Nanobody substitutions against a BrnT family toxin

The target is a BrnT family toxin, or possibly one domain of it, from an unclassified member of Candidatus Omnitrophota. Its binding site is largely helical and mixes many glutamates with several hydrophobic side chains. Every structure and every change in binding described here is a prediction, not a measurement.

Target sequence: MNIHAFDWDEKNENHIAEHGVAIFEVEEAILFSRPFYERSREGRYVAYCVTEEGRYLFIVFVIKGSGRIRVISARDMTEKEKHYYKKRKGMK

Starting nanobody, 125 residues: QVQLVESGGGLVQAGGSLRLSCAASGFTSSIKLMAWFRRAPGKEREFVAAITWRFGLTYYADSVKGRFTISRDHAKNTVSLQMNSLRPEDTAVYYCAAFVKRYGRYDTPEDYSYWGQGTRVTVSA

In silico complex, binder last:
């Protein structure tokens, strides 16, 4: 996964703001934290990220082409999702 | 407490360049972003540029893209704004600001907790 650009508008920025997530948190997490990715339904993807500050983020996005994505949602991981992330990272 | 001191303002002719600097001291480990805002006479503060402290991701107002460059120096705890191709409408007091909150918007002055006293930039025709 080679992501280097993001499509933002008021709609998706406001959506992540409902979970207390800022644009720069999402961008830094995807660009610099080495996310673990999974495919989801209907052409969507999930990124499991931990920010520099130690925040566990669950990010849903679609690929728009040429390394560009549109973030659909971003929120804190649930406890179950954190457990899954830690197991995947620890099994390397 | 974070303290911010700007420098580098002055008079310059249109088309010229200036480099602003902002030195941060105090609890600088709390800083998430550093930014420049400006206030022209009779106007509210407007966003100019921001940089994330740890990884250096940058954001610019549309009015300055391609002309201004924000950068930071971890060793000196400074952020700089290189301003090229200056125009008379760039005339303003420029303020350095520090963002320490867990959440907020990088382009919103109310989300920045610490501010410098400002440095005056005047661009003559």
């Amino acid at each position: 996964m080679n992501i280097h650009a993001f499509d933002w508008d008021e709609k998706n920025e406001n959506h992540i703001a409902e979970h207390g997530v800022a644009i720069f948190e999402v961008e830094e997490a995807i660009l610099f934290s080495r996310p673990f990715y999974e495919r989801s339904r209907e052409g969507r993807y999930v990124a499991y990220c931990v920010t520099e500050e130690g925040r566990y983020l669950f990010i849903v996005f679609v690929i728009k082409g040429s390394g560009r994505i549109r973030v659909i949602s971003a929120r804190d991981m649930t406890e179950k999702e954190k457990h899954y992330y830690k197991k995947r990272k620890g099994m390397k | 407490q974070v303290q911010l001191v700007e420098s580098g303002g002055g008079l310059v002719q249109a088309g010229g360049s200036l480099r602003l600097s902002c030195a941060a001291s105090g609890f600088t480990s709390s800083i998430k972003l550093m930014a420049w805002f400006r206030r022209a006479p009779g106007k509210e503060r407007e966003f100019v540029a921001a940089i994330t402290w740890r990884f250096g991701l940058t954001y610019y107002a549309d009015s300055v893209k391609g002309r201004f460059t924000i950068s930071r120096d971890h060793a000196k705890n400074t952020v700089s704004l290189q301003m090229n191709s200056l125009r008379p409408e760039d005339t303003a007091v420029y303020y350095c600001a520090a963002f320490v909150k867990r959440y907020g918007r990088y382009d919103t002055p109310e989300d920045y907790s610490y501010w410098g006293q400002g440095t005056r930039v005047t661009v003559s025709a």

In the starting model, binder Leu33, Thr52, Tyr59 and Phe99 gather around target Phe24, while binder Phe55 and Leu57 rest against target Phe32 and Leu31, respectively. Binder Lys32, Arg54 and Arg105 form salt bridges with target glutamates. Each mutant is made from, and compared with, the best design so far, called the template.

Would the Y103R mutant, altered in CDR3, bind more weakly than the template, or more strongly?

Result: More weakly, by prediction. Binder Tyr103 lies against target Ala17, Gly20 and Val21, and arginine retains only Gly20 of these. It gains a salt bridge with target Asp76 but also presses against the positive target Arg55, and binder Tyr59 loses its packing on target Glu27. Repulsion and lost packing may together outweigh the new bridge.

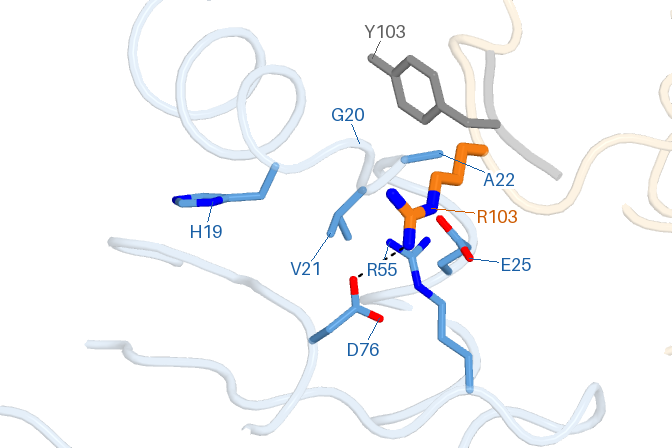
Y103R, with the old side chain in gray, the new one in orange and target residues, including Gly20, Arg55 and Asp76, in blue. In every panel, a dashed line is a polar contact in that particular model; the discussion ignores those that don't recur across predictions.

Is G104F, in CDR3, tolerated without loss of affinity?

Result: No, predicted affinity falls sharply. Binder Gly104 only grazes target Ala22 and Phe24, and the mutant cannot be placed reliably on the target. There may be no room for a ring, or the loop may need glycine's backbone freedom.

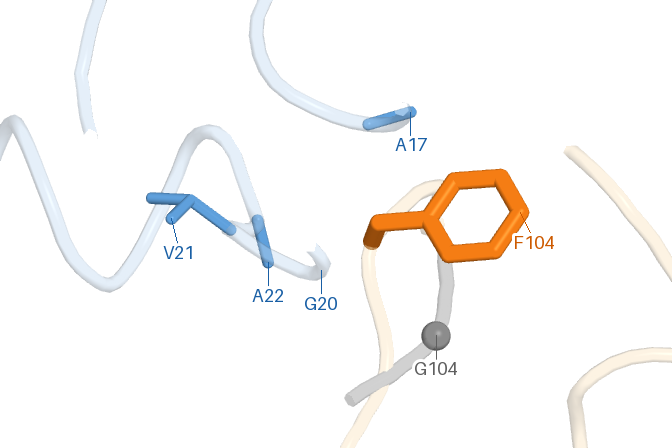
G104F with target Ala17, Gly20, Val21 and Ala22.

Which direction does binding move with F99D, in CDR3?

Result: Downward, in the model. Binder Phe99 rests on target Phe24, whereas aspartate finds no lasting partner, and binder Tyr103 also loses its hold on target Val21. A short, charged side chain is probably a poor neighbor for an aromatic ring on an acidic surface.

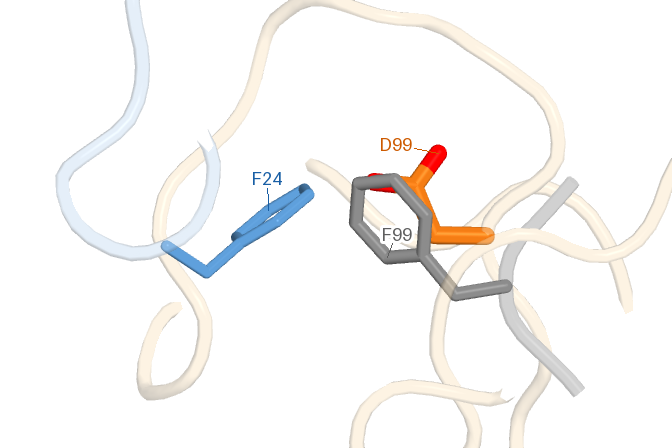
F99D with target Phe24.

Does the CDR3 substitution R102P improve binding?

Result: No, a large regression is predicted. Binder Arg102 sits near the like charge of target Arg55, yet replacing it with proline leaves no dependable binding arrangement. The contacts do not explain this, although proline's rigid backbone could distort the loop.

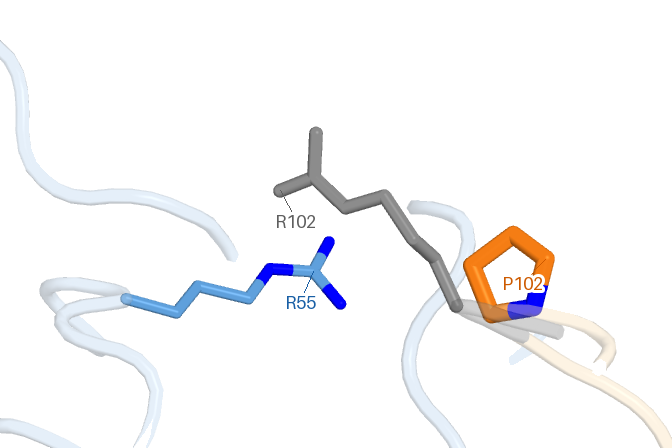
R102P with target Arg55.

What, is the effect of R105I, in CDR3, on binding?

Result: Negative, and the computed loss is large. Binder Arg105 lies against target Glu13, forms a salt bridge with it and hydrogen-bonds to target Asn14. The mutant's placement is uncertain, but isoleucine can supply neither polar interaction, which plausibly accounts for the loss.

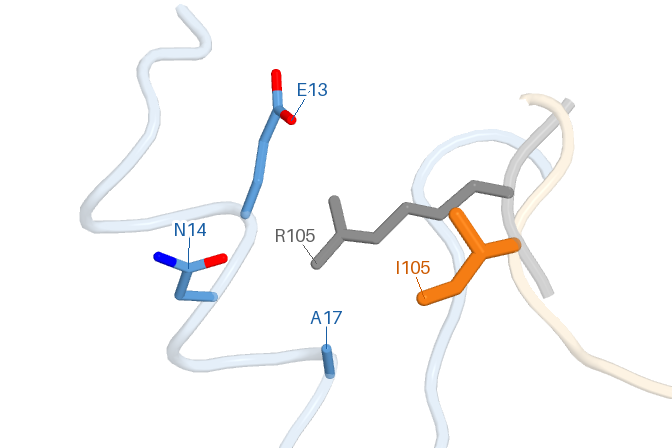
R105I with target Glu13, Asn14 and Ala17.

Is R54K, in CDR2, expected to enhance affinity or reduce it?

Result: It is expected to do neither, and the template keeps Arg54. Lysine reproduces both the packing and the salt bridge that arginine makes with target Glu52, so either long, positive side chain seems to serve.

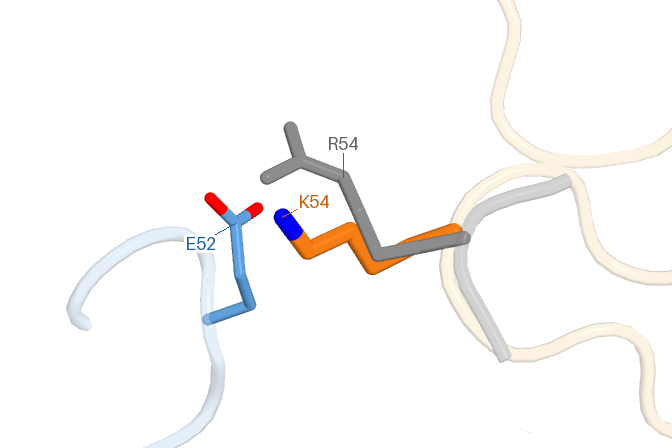
R54K with target Glu52.

Would the CDR3 mutant R102E be a weaker binder than the template, or a stronger one?

Result: Much weaker, according to the prediction. Glutamate might seem a better neighbor for target Arg55 than binder Arg102 is, but no trustworthy complex emerges. Since proline also fares badly, arginine may support the loop's shape or complement the site's overall negative charge.

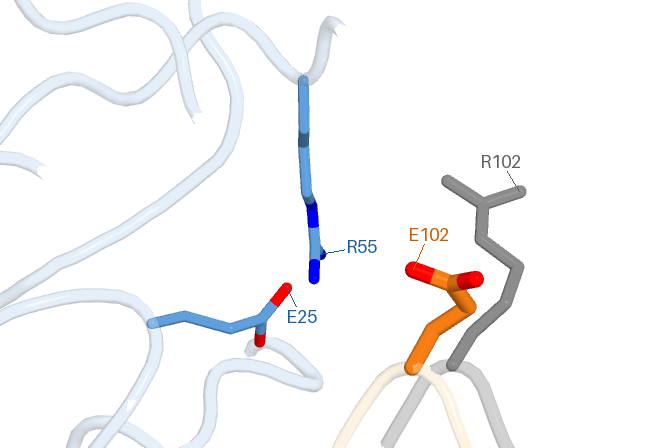
R102E with target Glu25 and Arg55.

Can CDR3 accept F99M without losing affinity?

Result: Yes, modelled affinity is about the same, and the template keeps Phe99. Methionine takes over the contact with target Phe24, although binder Tyr103 no longer packs against target Val21. Set beside the aspartate mutant, this suggests that position 99 needs hydrophobic bulk but can do without a ring.

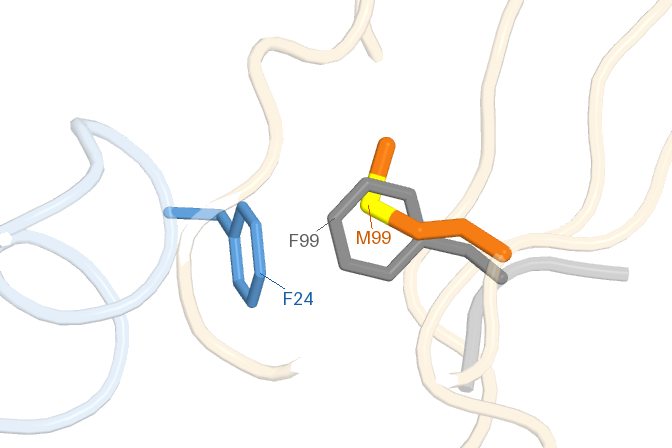
F99M with target Phe24.

Which way does binding move with K32R, in CDR1?

Result: Upward, by prediction, and this mutant becomes the template. Binder Lys32 packs and forms a salt bridge with target Glu53. Arginine keeps that packing, adds contact with target Phe24 and makes its salt bridge with target Glu25 instead. Its longer reach and flat guanidinium group probably suit a spot where acidic and aromatic residues meet.

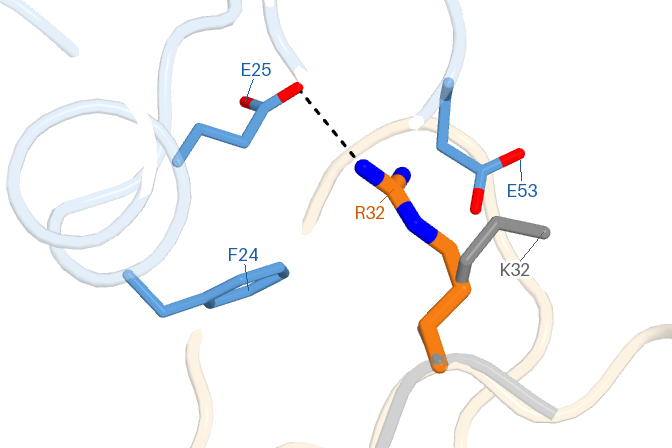
K32R with target Phe24, Glu25 and Glu53.

Does Y59F, in CDR2, represent an improvement in binding?

Result: No, it is a large predicted regression. Binder Tyr59 lies against target Phe24 and Glu27 and hydrogen-bonds to the latter, while the mutant has no reliable position on the target. Phenylalanine lacks only the hydroxyl, which points to that hydrogen bond as an important anchor.

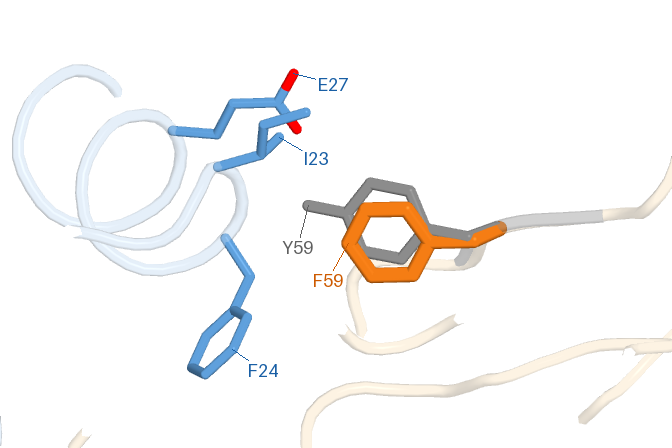
Y59F laid onto the earlier design's pose, with target Ile23, Phe24 and Glu27.

How does Y103N, in CDR3, affect binding?

Result: Negatively, in the model. In this template, binder Tyr103 covers target Ala17, Gly20, Val21 and Ala22, but asparagine reaches only Gly20. It appears to give up the ring's packing and gain nothing in return.

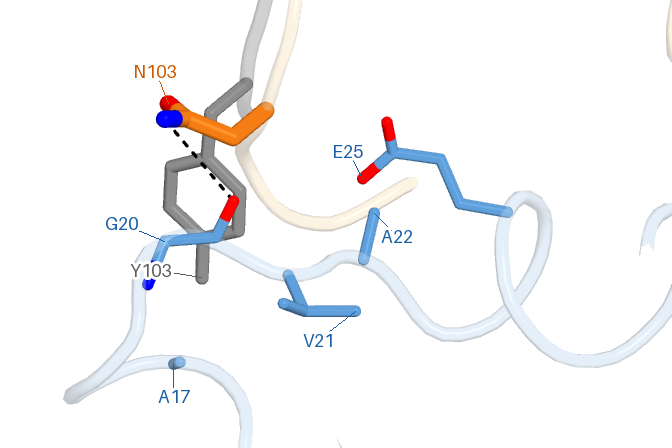
Y103N with target Ala17, Gly20, Val21, Ala22 and Glu25.

Is Y103G expected to be affinity-enhancing or affinity-reducing?

Result: It is expected to be enhancing, and it joins K32R in the template. The tyrosine's packing disappears, but the backbone of binder Gly103 now hydrogen-bonds to target Glu25. Binder Arg102 also settles against target Arg55, and binder Tyr106 against target Ile23. Having no side chain here may let the loop reseat itself in a way that arginine and asparagine do not allow.

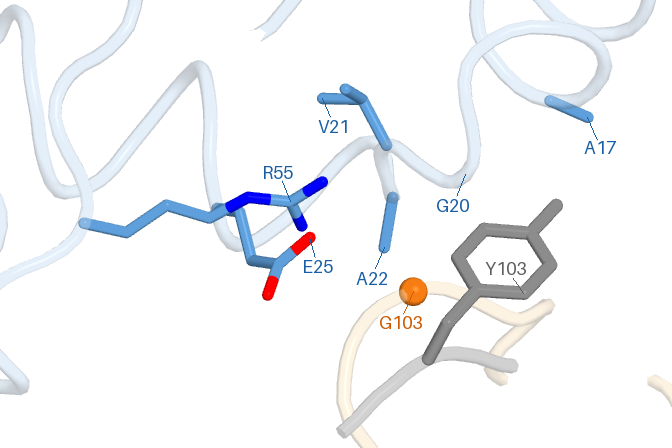
Y103G with target residues including Gly20, Glu25 and Arg55.

Would the CDR3 mutant D107R bind less tightly than the template, or more tightly?

Result: More tightly, as computed, and the substitution is carried forward. Binder Asp107 sits close to target Glu13, another negative charge, whereas arginine forms a salt bridge with it. Turning repulsion into attraction is the likely source of the gain.

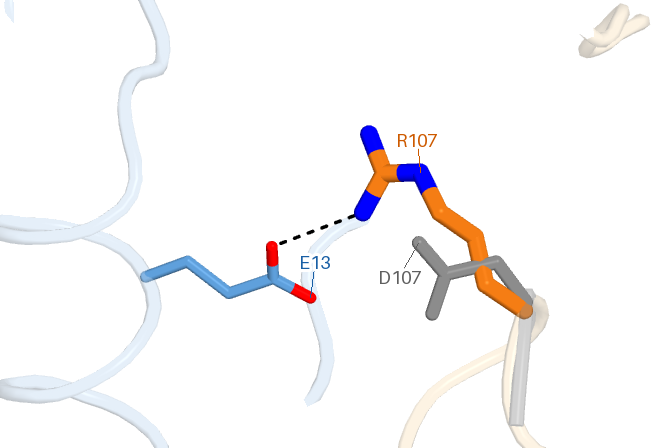
D107R with target Glu13.

Is R54K tolerated in the updated template without loss of affinity?

Result: Yes, predicted affinity is roughly unchanged, and binder Arg54 stays. In this background, arginine and lysine both lean on target Glu52 without a salt bridge, so they again appear interchangeable.

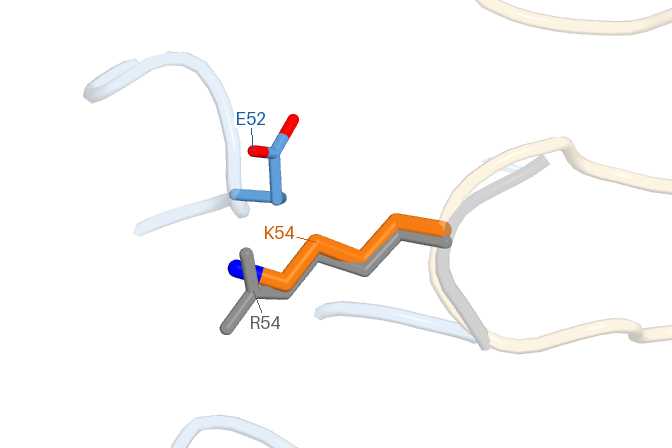
R54K in the updated template, with target Glu52.

In which direction does Y59R, in CDR2, move binding?

Result: Downward, by prediction. Arginine replaces binder Tyr59's hydrogen bond to target Glu27 with a salt bridge, but loses the packing against target Phe24 and Glu27. Binder Tyr106 also comes away from target Ile23. A charge pair apparently makes up for only part of what tyrosine provides.

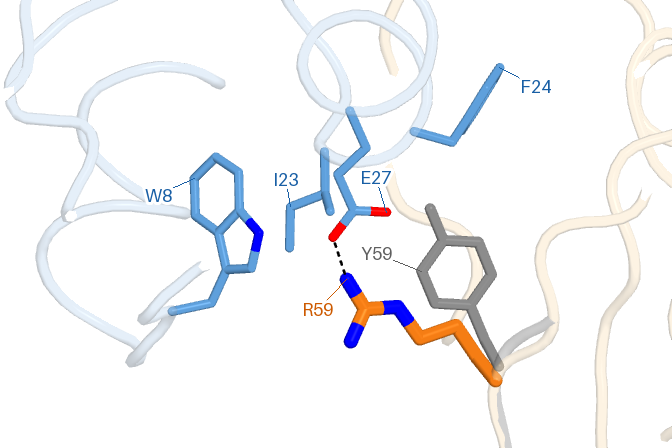
Y59R with target Trp8, Ile23, Phe24 and Glu27.

Does the Y59M mutant improve on the template's binding?

Result: No, modelled binding is far worse. Methionine holds no stable contact with the target, forfeiting both the packing and the hydrogen bond of binder Tyr59. Phenylalanine and methionine each cause a large drop and arginine a more moderate one, which suggests that a polar link to target Glu27 matters especially.

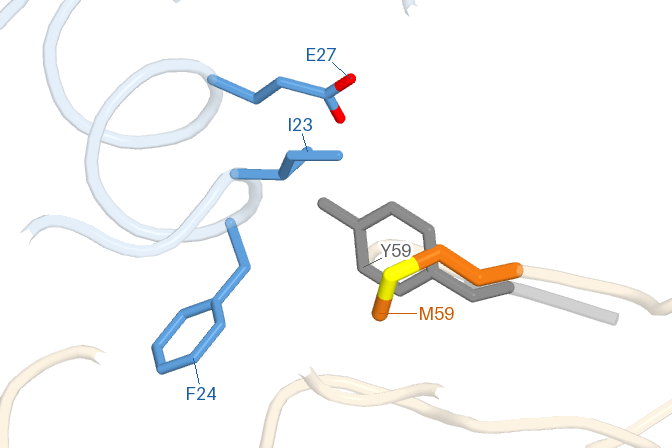
Y59M with target Ile23, Phe24 and Glu27.

The best design overall carries K32R, Y103G and D107R. It is predicted to bind far better than the starting nanobody, and its interface is modelled with confidence.

Final sequence: QVQLVESGGGLVQAGGSLRLSCAASGFTSSIRLMAWFRRAPGKEREFVAAITWRFGLTYYADSVKGRFTISRDHAKNTVSLQMNSLRPEDTAVYYCAAFVKRGGRYRTPEDYSYWGQGTRVTVSA

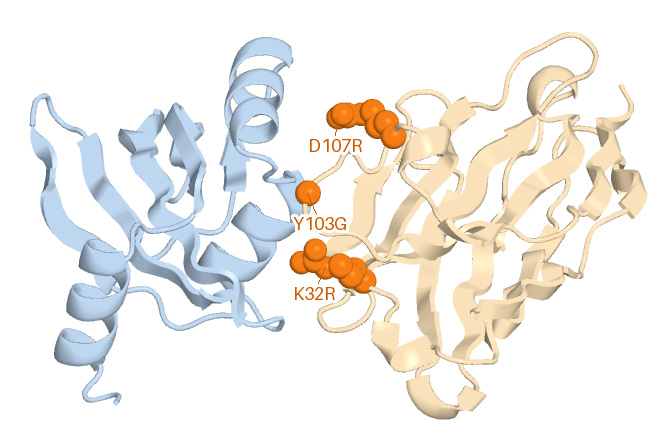
The whole final complex, with the target in pale blue, the binder in pale orange and the side chains that differ from the start as orange spheres.

The predictions favor a binder that surrounds target Phe24 and meets the nearby glutamates with positive charges and hydrogen bonds. At binder position 59 they favor tyrosine, whose ring packs while its hydroxyl can engage target Glu27, and at position 99 a hydrophobic side chain such as phenylalanine or methionine. Binder Leu33, Thr52, Phe55 and Leu57 complete the packing across target Phe24, Glu27, Glu28, Leu31 and Phe32, though no substitution tests them.

Among the charged binder positions, arginine is favored at 32, where it bridges target Glu25 and Glu53 in the final model, and at 107, opposite target Glu13. Binder Arg102 and Arg105 are best retained, while position 54 accepts arginine or lysine. Glycine is preferred at binder position 103, where the backbone reaches target Glu25, and is worth keeping at 104.

The predictions disfavor acidic residues at binder positions 99, 102 and 107, proline at 102, arginine or asparagine at 103, a bulky ring at 104, and nonpolar replacements for Tyr59 or Arg105. Positive charge appears to help only where it fits, since arginine at 59 or 103 gains a salt bridge yet lowers predicted binding.